# Side-chain swaps in a nanobody designed against an isoleucine patch enzyme

The target was an isoleucine patch superfamily enzyme (carbonic anhydrase/acetyltransferase) from Alphaproteobacteria, possibly a single domain of it.

Target sequence: MNEADRRSDEARRRLEFLSVEETATLGERGVLLPDPGSVLVSPHVRLEEDVVLWPNVILQASSESRIAIGRGTNLFPGTRIVSSGGAVTIGTGAEIGEEGGFTIKAGPGDTIAIGNGARLLGSGSLTLSNWVGRGAQILGSIRCQNCTLGDGGTYRESDPDERGGVLKGSGVARGIEVPQGHVIQAFGLFSEAVMRRQSYFHPKG

Starting nanobody, numbered sequentially rather than by an antibody scheme: QVQLQESGGGLVQAGGSLRLSCAASGNIDGIDAMGWYRQAPGKEREFVAAIVDETFTFYADSVKGRFTISRDNAKNTVYLQMNSLKPEDTAVYYCASLNQGYWGQGTQVTVSS

This is the structural model for those sequences.
Amino acid sequence: MNEADRRSDEARRRLEFLSVEETATLGERGVLLPDPGSVLVSPHVRLEEDVVLWPNVILQASSESRIAIGRGTNLFPGTRIVSSGGAVTIGTGAEIGEEGGFTIKAGPGDTIAIGNGARLLGSGSLTLSNWVGRGAQILGSIRCQNCTLGDGGTYRESDPDERGGVLKGSGVARGIEVPQGHVIQAFGLFSEAVMRRQSYFHPKG
Amino acid sequence: QVQLQESGGGLVQAGGSLRLSCAASGNIDGIDAMGWYRQAPGKEREFVAAIVDETFTFYADSVKGRFTISRDNAKNTVYLQMNSLKPEDTAVYYCASLNQGYWGQGTQVTVSS
Repeated sequence: MNEADRRSDEARRRLEFLSVEETATLGERGVLLPDPGSVLVSPHVRLEEDVVLWPNVILQASSESRIAIGRGTNLFPGTRIVSSGGAVTIGTGAEIGEEGGFTIKAGPGDTIAIGNGARLLGSGSLTLSNWVGRGAQILGSIRCQNCTLGDGGTYRESDPDERGGVLKGSGVARGIEVPQGHVIQAFGLFSEAVMRRQSYFHPKG
Repeated sequence: QVQLQESGGGLVQAGGSLRLSCAASGNIDGIDAMGWYRQAPGKEREFVAAIVDETFTFYADSVKGRFTISRDNAKNTVYLQMNSLKPEDTAVYYCASLNQGYWGQGTQVTVSS
């Protein structure tokens, strides 16, 4: 073990993460980790078989909190899941963090549940309490708080009205409910936007 | 395989209370999150409440403050205490394993005015 590895493990220990070797040992339980040295996992995190932890994934749970990830779920690079006094649970076969990672943070009293086959991409986030149903999707840089997306089939379901609820676009979704088979698409087109002088937003005085 | 069995449904007057139970049997390892859904005739199945372990809960806005989800891991049973019932709560209530995709057969709750 070289000096850089020793320094990494010291920092990991002080921040209450598994050592590099302990992280690599998750592979003996069927977790797939191409690069254990780039992944941070707290000791209390529960990971089922065939979960894939791509490089630069962070799973951080305090001792009084919960992170549990079901079989076959992929956490793509840059995905960060934090629970400090709350709970995050992800079902089987979910796809989290394509197109730039995804942030999931449960603070004290927060509960975030993500169903089987859900798909979260585009560098968005879930904070506070959220229910992302089976097959539901969040597609874009959307900050979600207290949202409910209904259960349904995944994006592979041939009948789009049978799919889970979908949020698509960019912005803030607070207190939004999207039933099965429905989608909210919210984003702007630059071709339809109003051009303004910069002093409109930054008054000269 | 996991089997979920709901009980405790029935007819109740508006303003009344019911307690639903969901007993889990079979291989329940790895089931961290349980929840309740409901479906009224002609409507989509909707989320009601969820519990992770025995302490972390989340409720649909329509039931918050009136319904309480709880869990007894020693009995492998999840409960839904439903207070201040309204006719709009009339539905078949389903217990579900949120992460594993198992569903119960449902129990009818009917709230009369």

All structures and binding effects here are a model's predictions, presumably reasonable but never measured.

## Round 1: L98D

Leu98, in the binder's CDR3, rested against the target's Trp131. Swapping it for aspartate was strongly disfavored by the calculation, and the starting design remained the baseline. No reliable binding pose emerged. A short, charged side chain was probably a poor cover for the broad indole ring.

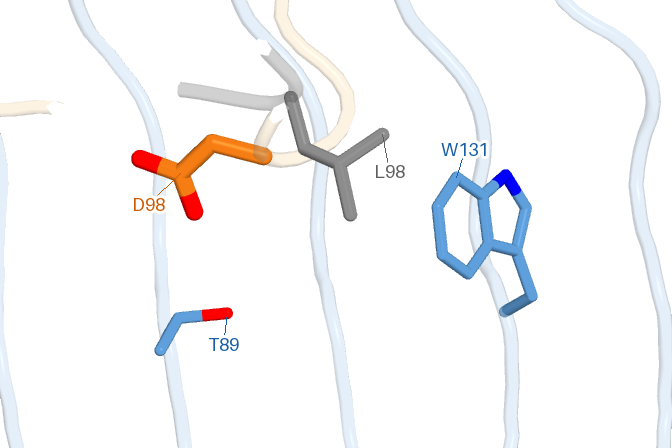
L98D near target Thr89 and Trp131, with the old side chain gray, the new one orange and target residues blue. Here and below, any dashes link polar atoms that lie close in one sampled model; only those that persist from model to model count as bonds in the text.

## Round 2: G101I

The binder's Gly101, also in CDR3, only grazed target Asn116. With isoleucine there, the design came out far behind in the prediction, and the swap was dropped. The model could not place the variant with confidence. The loop may have needed glycine's small size or backbone freedom.

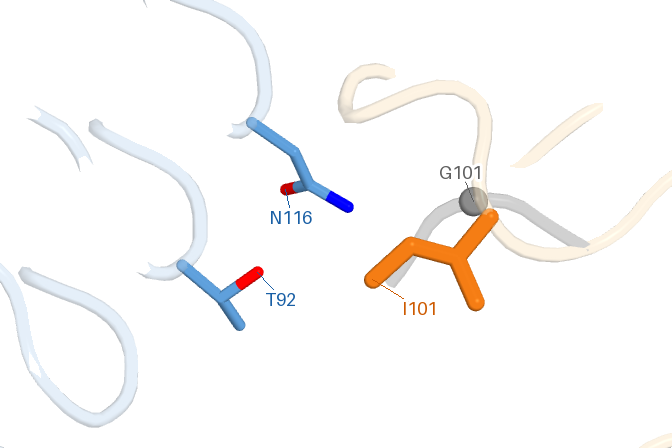
G101I laid onto the earlier design's pose, near target Thr92 and Asn116.

## Round 3: F56Y

Phe56, in the binder's CDR2, lay against target Gly86 and Ala87. The predicted effect of tyrosine was strongly positive, and this variant became the baseline.

The pose shifted, bringing Tyr56 against target Ser65 and Arg66 and binder Ile31 against Arg46, Glu48 and Ala68. Binder Asp32 lost its salt bridges to Arg46 and Arg66, and binder Tyr37 its hydrogen bond to Asp151. The hydroxyl may have suited the more polar surroundings, though the gain could have come from the rearrangement as a whole.

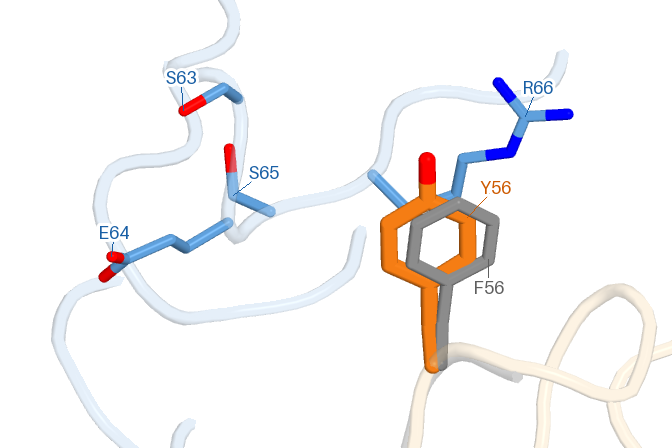
F56Y with the old binder laid onto the new pose, near target Ser63, Glu64, Ser65 and Arg66.

## Round 4: F58S

In the shifted pose, it was the binder's CDR2 residue Phe58 that covered target Gly86 and Ala87. A swap to serine was favored by the calculation and carried forward.

Ser58 hydrogen-bonded to target Thr111, while Tyr56 settled onto Gly86 and Ala87. Binder Thr55 gained a hydrogen bond to Arg66, and binder Gln100 lost one to Asn116. Removing one ring probably made room for the other while supplying a polar partner for Thr111.

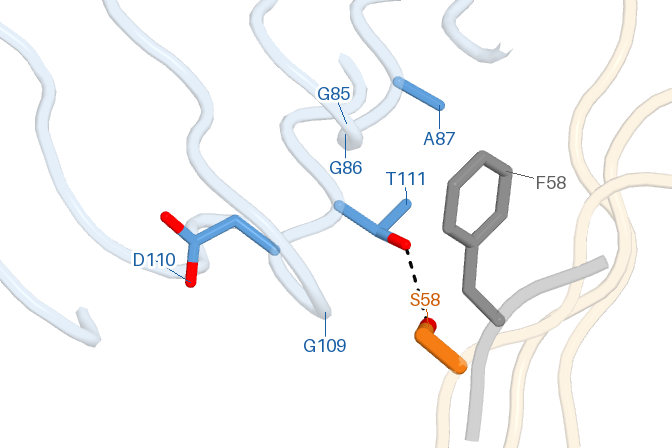
F58S beside target Gly85, Gly86, Ala87, Gly109, Asp110 and Thr111.

## Round 5: L98I and N99D

Binder Leu98 now touched target Ala113 and Trp131, and its backbone hydrogen-bonded to Trp131. Its CDR3 neighbor Asn99 packed against target Thr89, hydrogen-bonded to its side chain and to the backbones of Thr89 and Ile114, and paired backbone to backbone with Asn116.

Together, the swaps were predicted to be very harmful, so the baseline stood. No dependable pose was found. Aspartate lacks asparagine's donor group and isoleucine branches closer to the backbone than leucine, but their effects could not be separated.

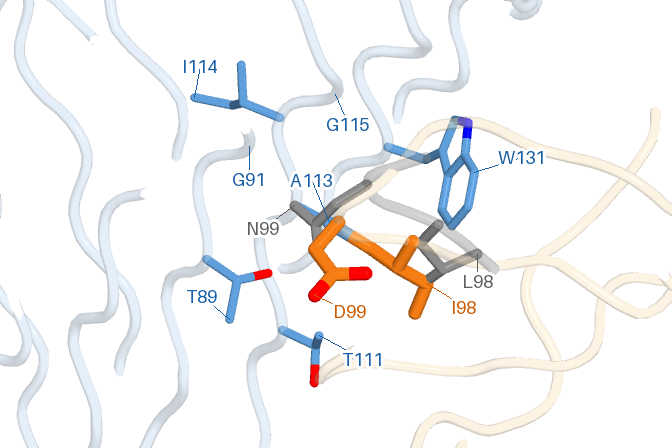
L98I and N99D with target Thr89, Gly91, Thr111, Ala113, Ile114, Gly115 and Trp131.

## Round 6: N99S

Binder Asn99, with its hydrogen bonds to target Thr89 and Ile114, was swapped for serine alone. The variant fell far behind the baseline in the prediction and was discarded. Its pose was uncertain. Although polar, serine was presumably too short to bridge the same partners.

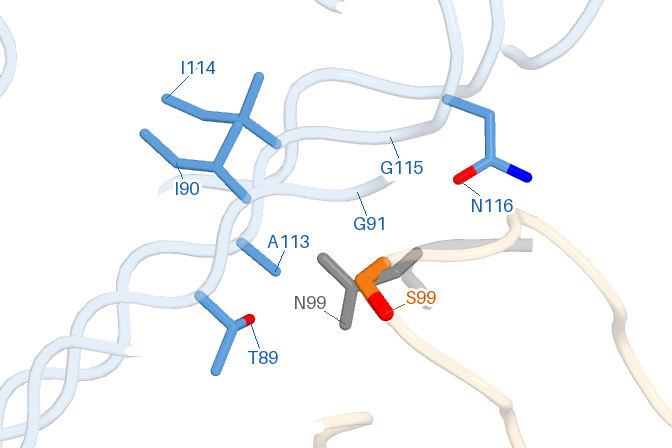
N99S with target Thr89, Ile90, Gly91, Ala113, Ile114, Gly115 and Asn116.

## Round 7: N99L

Leucine, similar in shape but nonpolar, replaced binder Asn99 between target Thr89 and Ile114. The predicted effect was negative, and asparagine stayed.

Leu99 nestled against target Thr89, Ile90, Gly91, Ala113 and Gly115 and kept the backbone pairing with Asn116. Elsewhere, binder Asp53 came against Arg66 as Thr55 lost its bond to it. Filling the site apparently did not make up for the amide's hydrogen bonds.

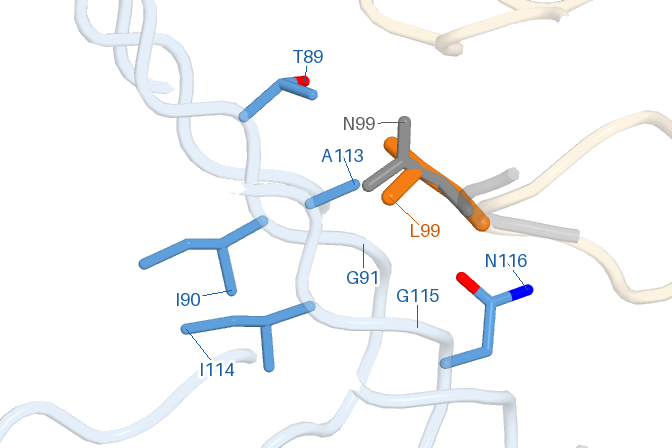
N99L with target Thr89, Ile90, Gly91, Ala113, Ile114, Gly115 and Asn116.

## Round 8: L98D

Aspartate was tried again at binder position 98, where leucine now met target Ala113 as well as Trp131. The calculation strongly disfavored it, leaving the baseline unchanged. As in round 1, no convincing pose formed, suggesting that a carboxylate was costly to bury against this largely nonpolar patch.

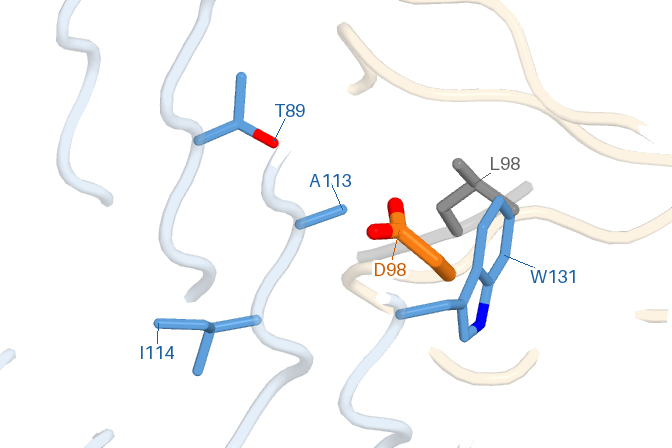
L98D near target Thr89, Ala113, Ile114 and Trp131.

## Round 9: N99T

Threonine took the place of binder Asn99, the hydrogen-bond partner of target Thr89 and Ile114. This swap was predicted to be very harmful and was not kept.

Thr99 touched target Thr89, Ile90 and Gly91 and still paired with the Asn116 backbone, but made no side-chain hydrogen bonds. Binder Val52 also lost contact with Thr89, and Leu98 with Ala113. The short, branched side chain seemed to loosen the surrounding fit.

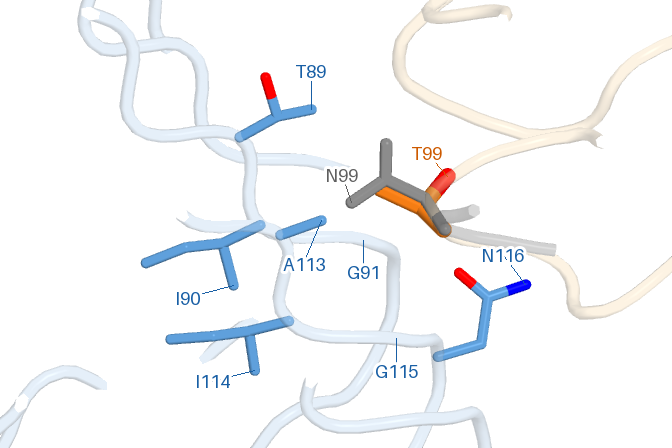
N99T with target Thr89, Ile90, Gly91, Ala113, Ile114, Gly115 and Asn116.

## Round 10: Q100F

Gln100, in the binder's CDR3, hydrogen-bonded to target Arg134 through its own backbone. Phenylalanine was predicted to be harmless but no real help, and the baseline was retained.

Phe100 kept that bond, which likely explained the tolerance. In CDR2, Tyr56 gained contact with target Ser65 and Ser58 with Thr111, while Val52 and Thr55 let go of Arg66 and Asp53 lost a salt bridge to Arg46.

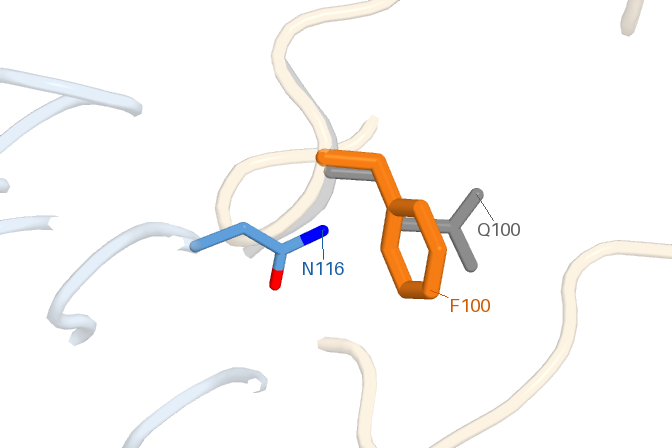
Q100F near target Asn116.

## Round 11: G101V

Binder Gly101, now just brushing target Arg134 and Asp151, was swapped for valine. The predicted effect was strongly negative, so glycine remained. The model settled on no trustworthy pose. As with isoleucine, branching next to the backbone may have strained or crowded the loop, since there was little direct contact to lose.

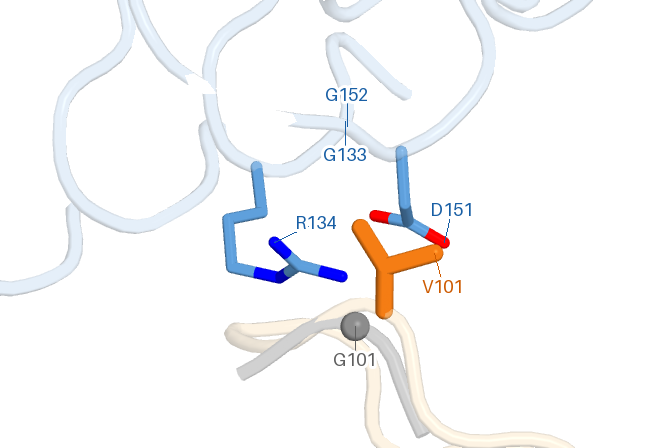
G101V laid onto the earlier design's pose, near target Gly133, Arg134, Asp151 and Gly152.

## Round 12: A96T and N99F

In the binder's CDR3, Ala96 sat against target Trp131 and Asn99 held its bonds to Thr89 and Ile114. The double swap came out far behind in the prediction and was set aside. It gave no credible pose. Both replacements added bulk and phenylalanine removed the amide, so either could have been responsible.

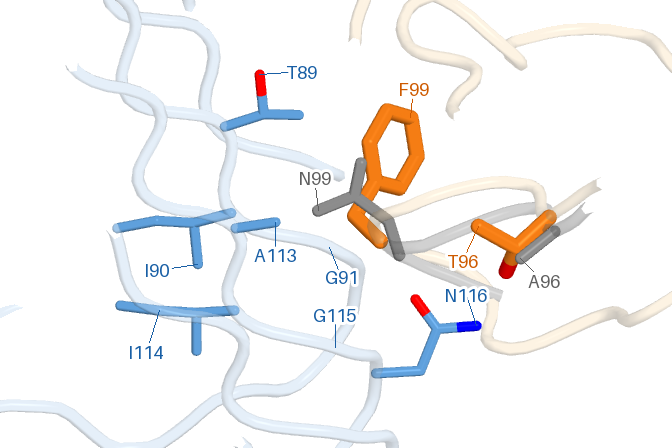
A96T and N99F with target Thr89, Ile90, Gly91, Ala113, Ile114, Gly115 and Asn116.

## Round 13: S58Y

Binder Ser58, hydrogen-bonded to target Thr111, was swapped for tyrosine. The variant was heavily disfavored by the calculation, and serine was kept.

Tyr58 only skimmed target Gly109 and Thr111. Binder Thr55 lost its hydrogen bond to Arg66, and Tyr56 lost one to the Asp110 backbone. Together with round 4, this suggested that a ring here prevented CDR2 from seating closely.

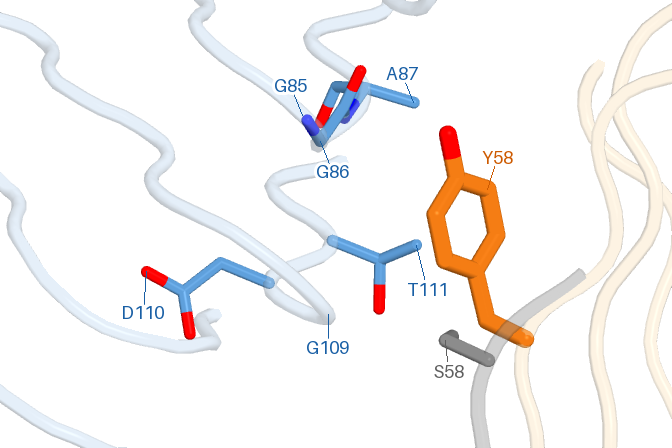
S58Y beside target Gly85, Gly86, Ala87, Gly109, Asp110 and Thr111.

## Round 14: L98Y

Tyrosine replaced binder Leu98 over target Ala113 and Trp131. The design came out behind in the prediction, and the baseline held.

Tyr98 still touched Trp131 but lost the Ala113 contact and the backbone hydrogen bond. In the binder's framework, Tyr37 and Trp103 came away from Trp131 while Phe47 moved against it. The rigid ring probably disturbed the cluster around this target tryptophan.

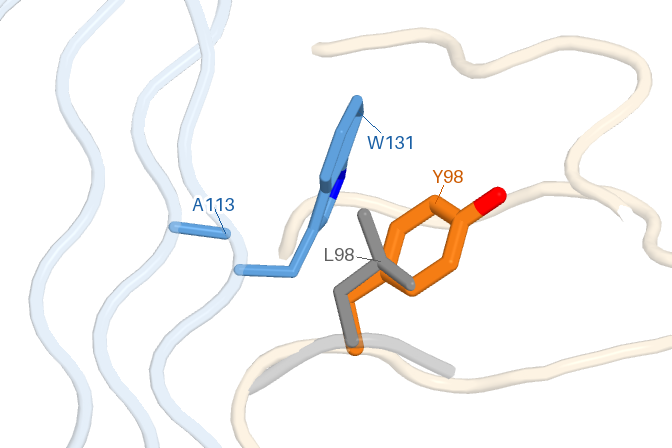
L98Y against target Ala113 and Trp131.

## Round 15: Y56F and N99V

Binder Tyr56 lay on target Gly86 and Ala87 and hydrogen-bonded to the Asp110 backbone, while Asn99 engaged Thr89 and Ile114. The pair of swaps was predicted to be harmful, and neither was adopted.

Phe56 packed against target Arg66, Gly86 and Ala87. Val99 touched Thr89 and Gly91 and kept the backbone pairing with Asn116. Both positions gave up their side-chain hydrogen bonds, a plausible cost that could not be divided between them.

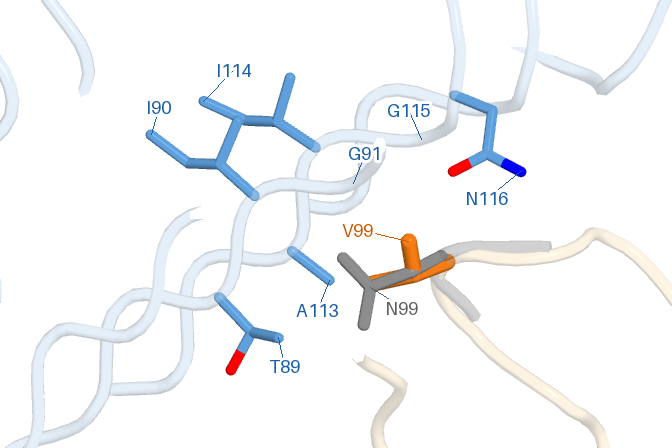
N99V with target Thr89, Ile90, Gly91, Ala113, Ile114, Gly115 and Asn116.

## Round 16: T55R and L98R

Thr55, in the binder's CDR2, hydrogen-bonded to target Arg66, and Leu98 covered Ala113 and Trp131. With arginine at both positions, the design came out ahead in the prediction and became the baseline.

Arg55 made only glancing contact with target Glu64. Arg98 preserved leucine's contacts and added hydrogen bonds to Thr111 and the Asn130 backbone. Binder Tyr56 traded its bond with the Asp110 backbone for one with the Ser65 backbone, Ser58 packed against Thr111, Val52 left Arg66, and Asp53 lost its salt bridge to Arg46.

Arginine's flexible stem could plausibly stand in for leucine while its tip reached polar partners. Neither swap was tested alone, however, so the gain belonged to the pair.

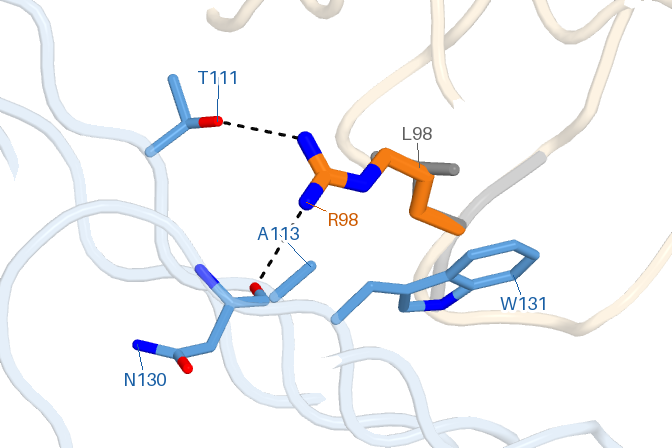
L98R with target Thr111, Ala113, Asn130 and Trp131.

## Round 17: N99T

On this baseline, binder Asn99 still bonded to target Thr89 and Ile114, and threonine was tried again. The predicted effect was negative, so the swap was left out. Thr99 touched Thr89 and Gly91 and paired with the Asn116 backbone, but again failed to replace the amide's hydrogen bonds, the likely source of the loss.

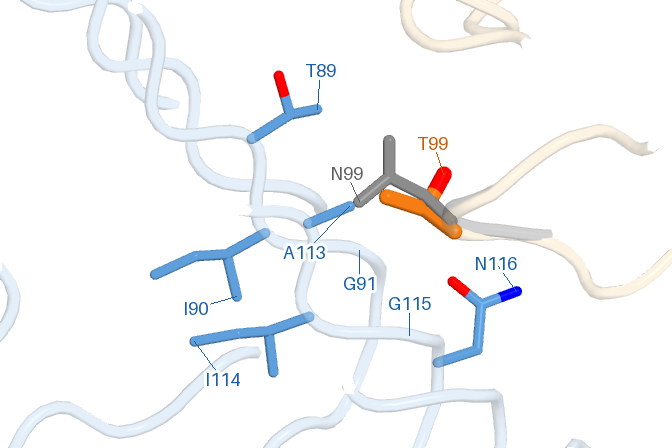
N99T with target Thr89, Ile90, Gly91, Ala113, Ile114, Gly115 and Asn116.

## The resulting design

The best design came from round 16 and carried T55R, F56Y, F58S and L98R. It was far ahead of the starting nanobody in the prediction, with a confidently modelled interface.

Final sequence: QVQLQESGGGLVQAGGSLRLSCAASGNIDGIDAMGWYRQAPGKEREFVAAIVDERYTSYADSVKGRFTISRDNAKNTVYLQMNSLKPEDTAVYYCASRNQGYWGQGTQVTVSS

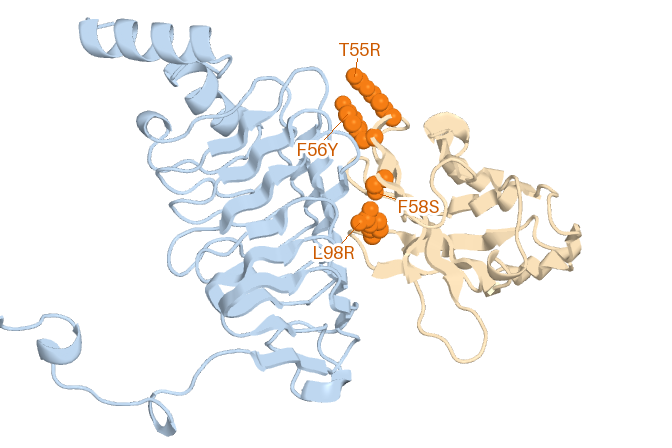
The whole final complex, with the target pale blue, the binder pale orange and side chains that differ from the start as orange spheres.

## What the predictions favor against this target

The predictions favor a binder that lies across the target strands bearing Thr89, Thr111, Ala113 and Trp131. In CDR3, they favor asparagine at position 99, whose amide reached Thr89 and the Ile114 backbone. Every variant lacking it fell behind. Position 98 appears to need a flexible aliphatic stretch over Ala113 and Trp131, supplied by leucine or by arginine, which was tested only alongside T55R. Framework Tyr37 and Trp103 completed the packing around target Trp131.

In CDR2, the predictions favor tyrosine at 56, against target Ser65, Arg66 and Ala87, and a small polar residue at 58 to bond with Thr111. Supporting contacts, never tested by swaps, included binder Asp53's salt bridge to Arg66, Val52 on Ala87 and Thr89, and Ile31 on Ala68 and Ile69. Position 100 tolerated phenylalanine.

The calculations argue against aspartate or tyrosine at binder position 98, an aromatic ring at 58, valine or isoleucine in place of Gly101, and giving up the amide at 99.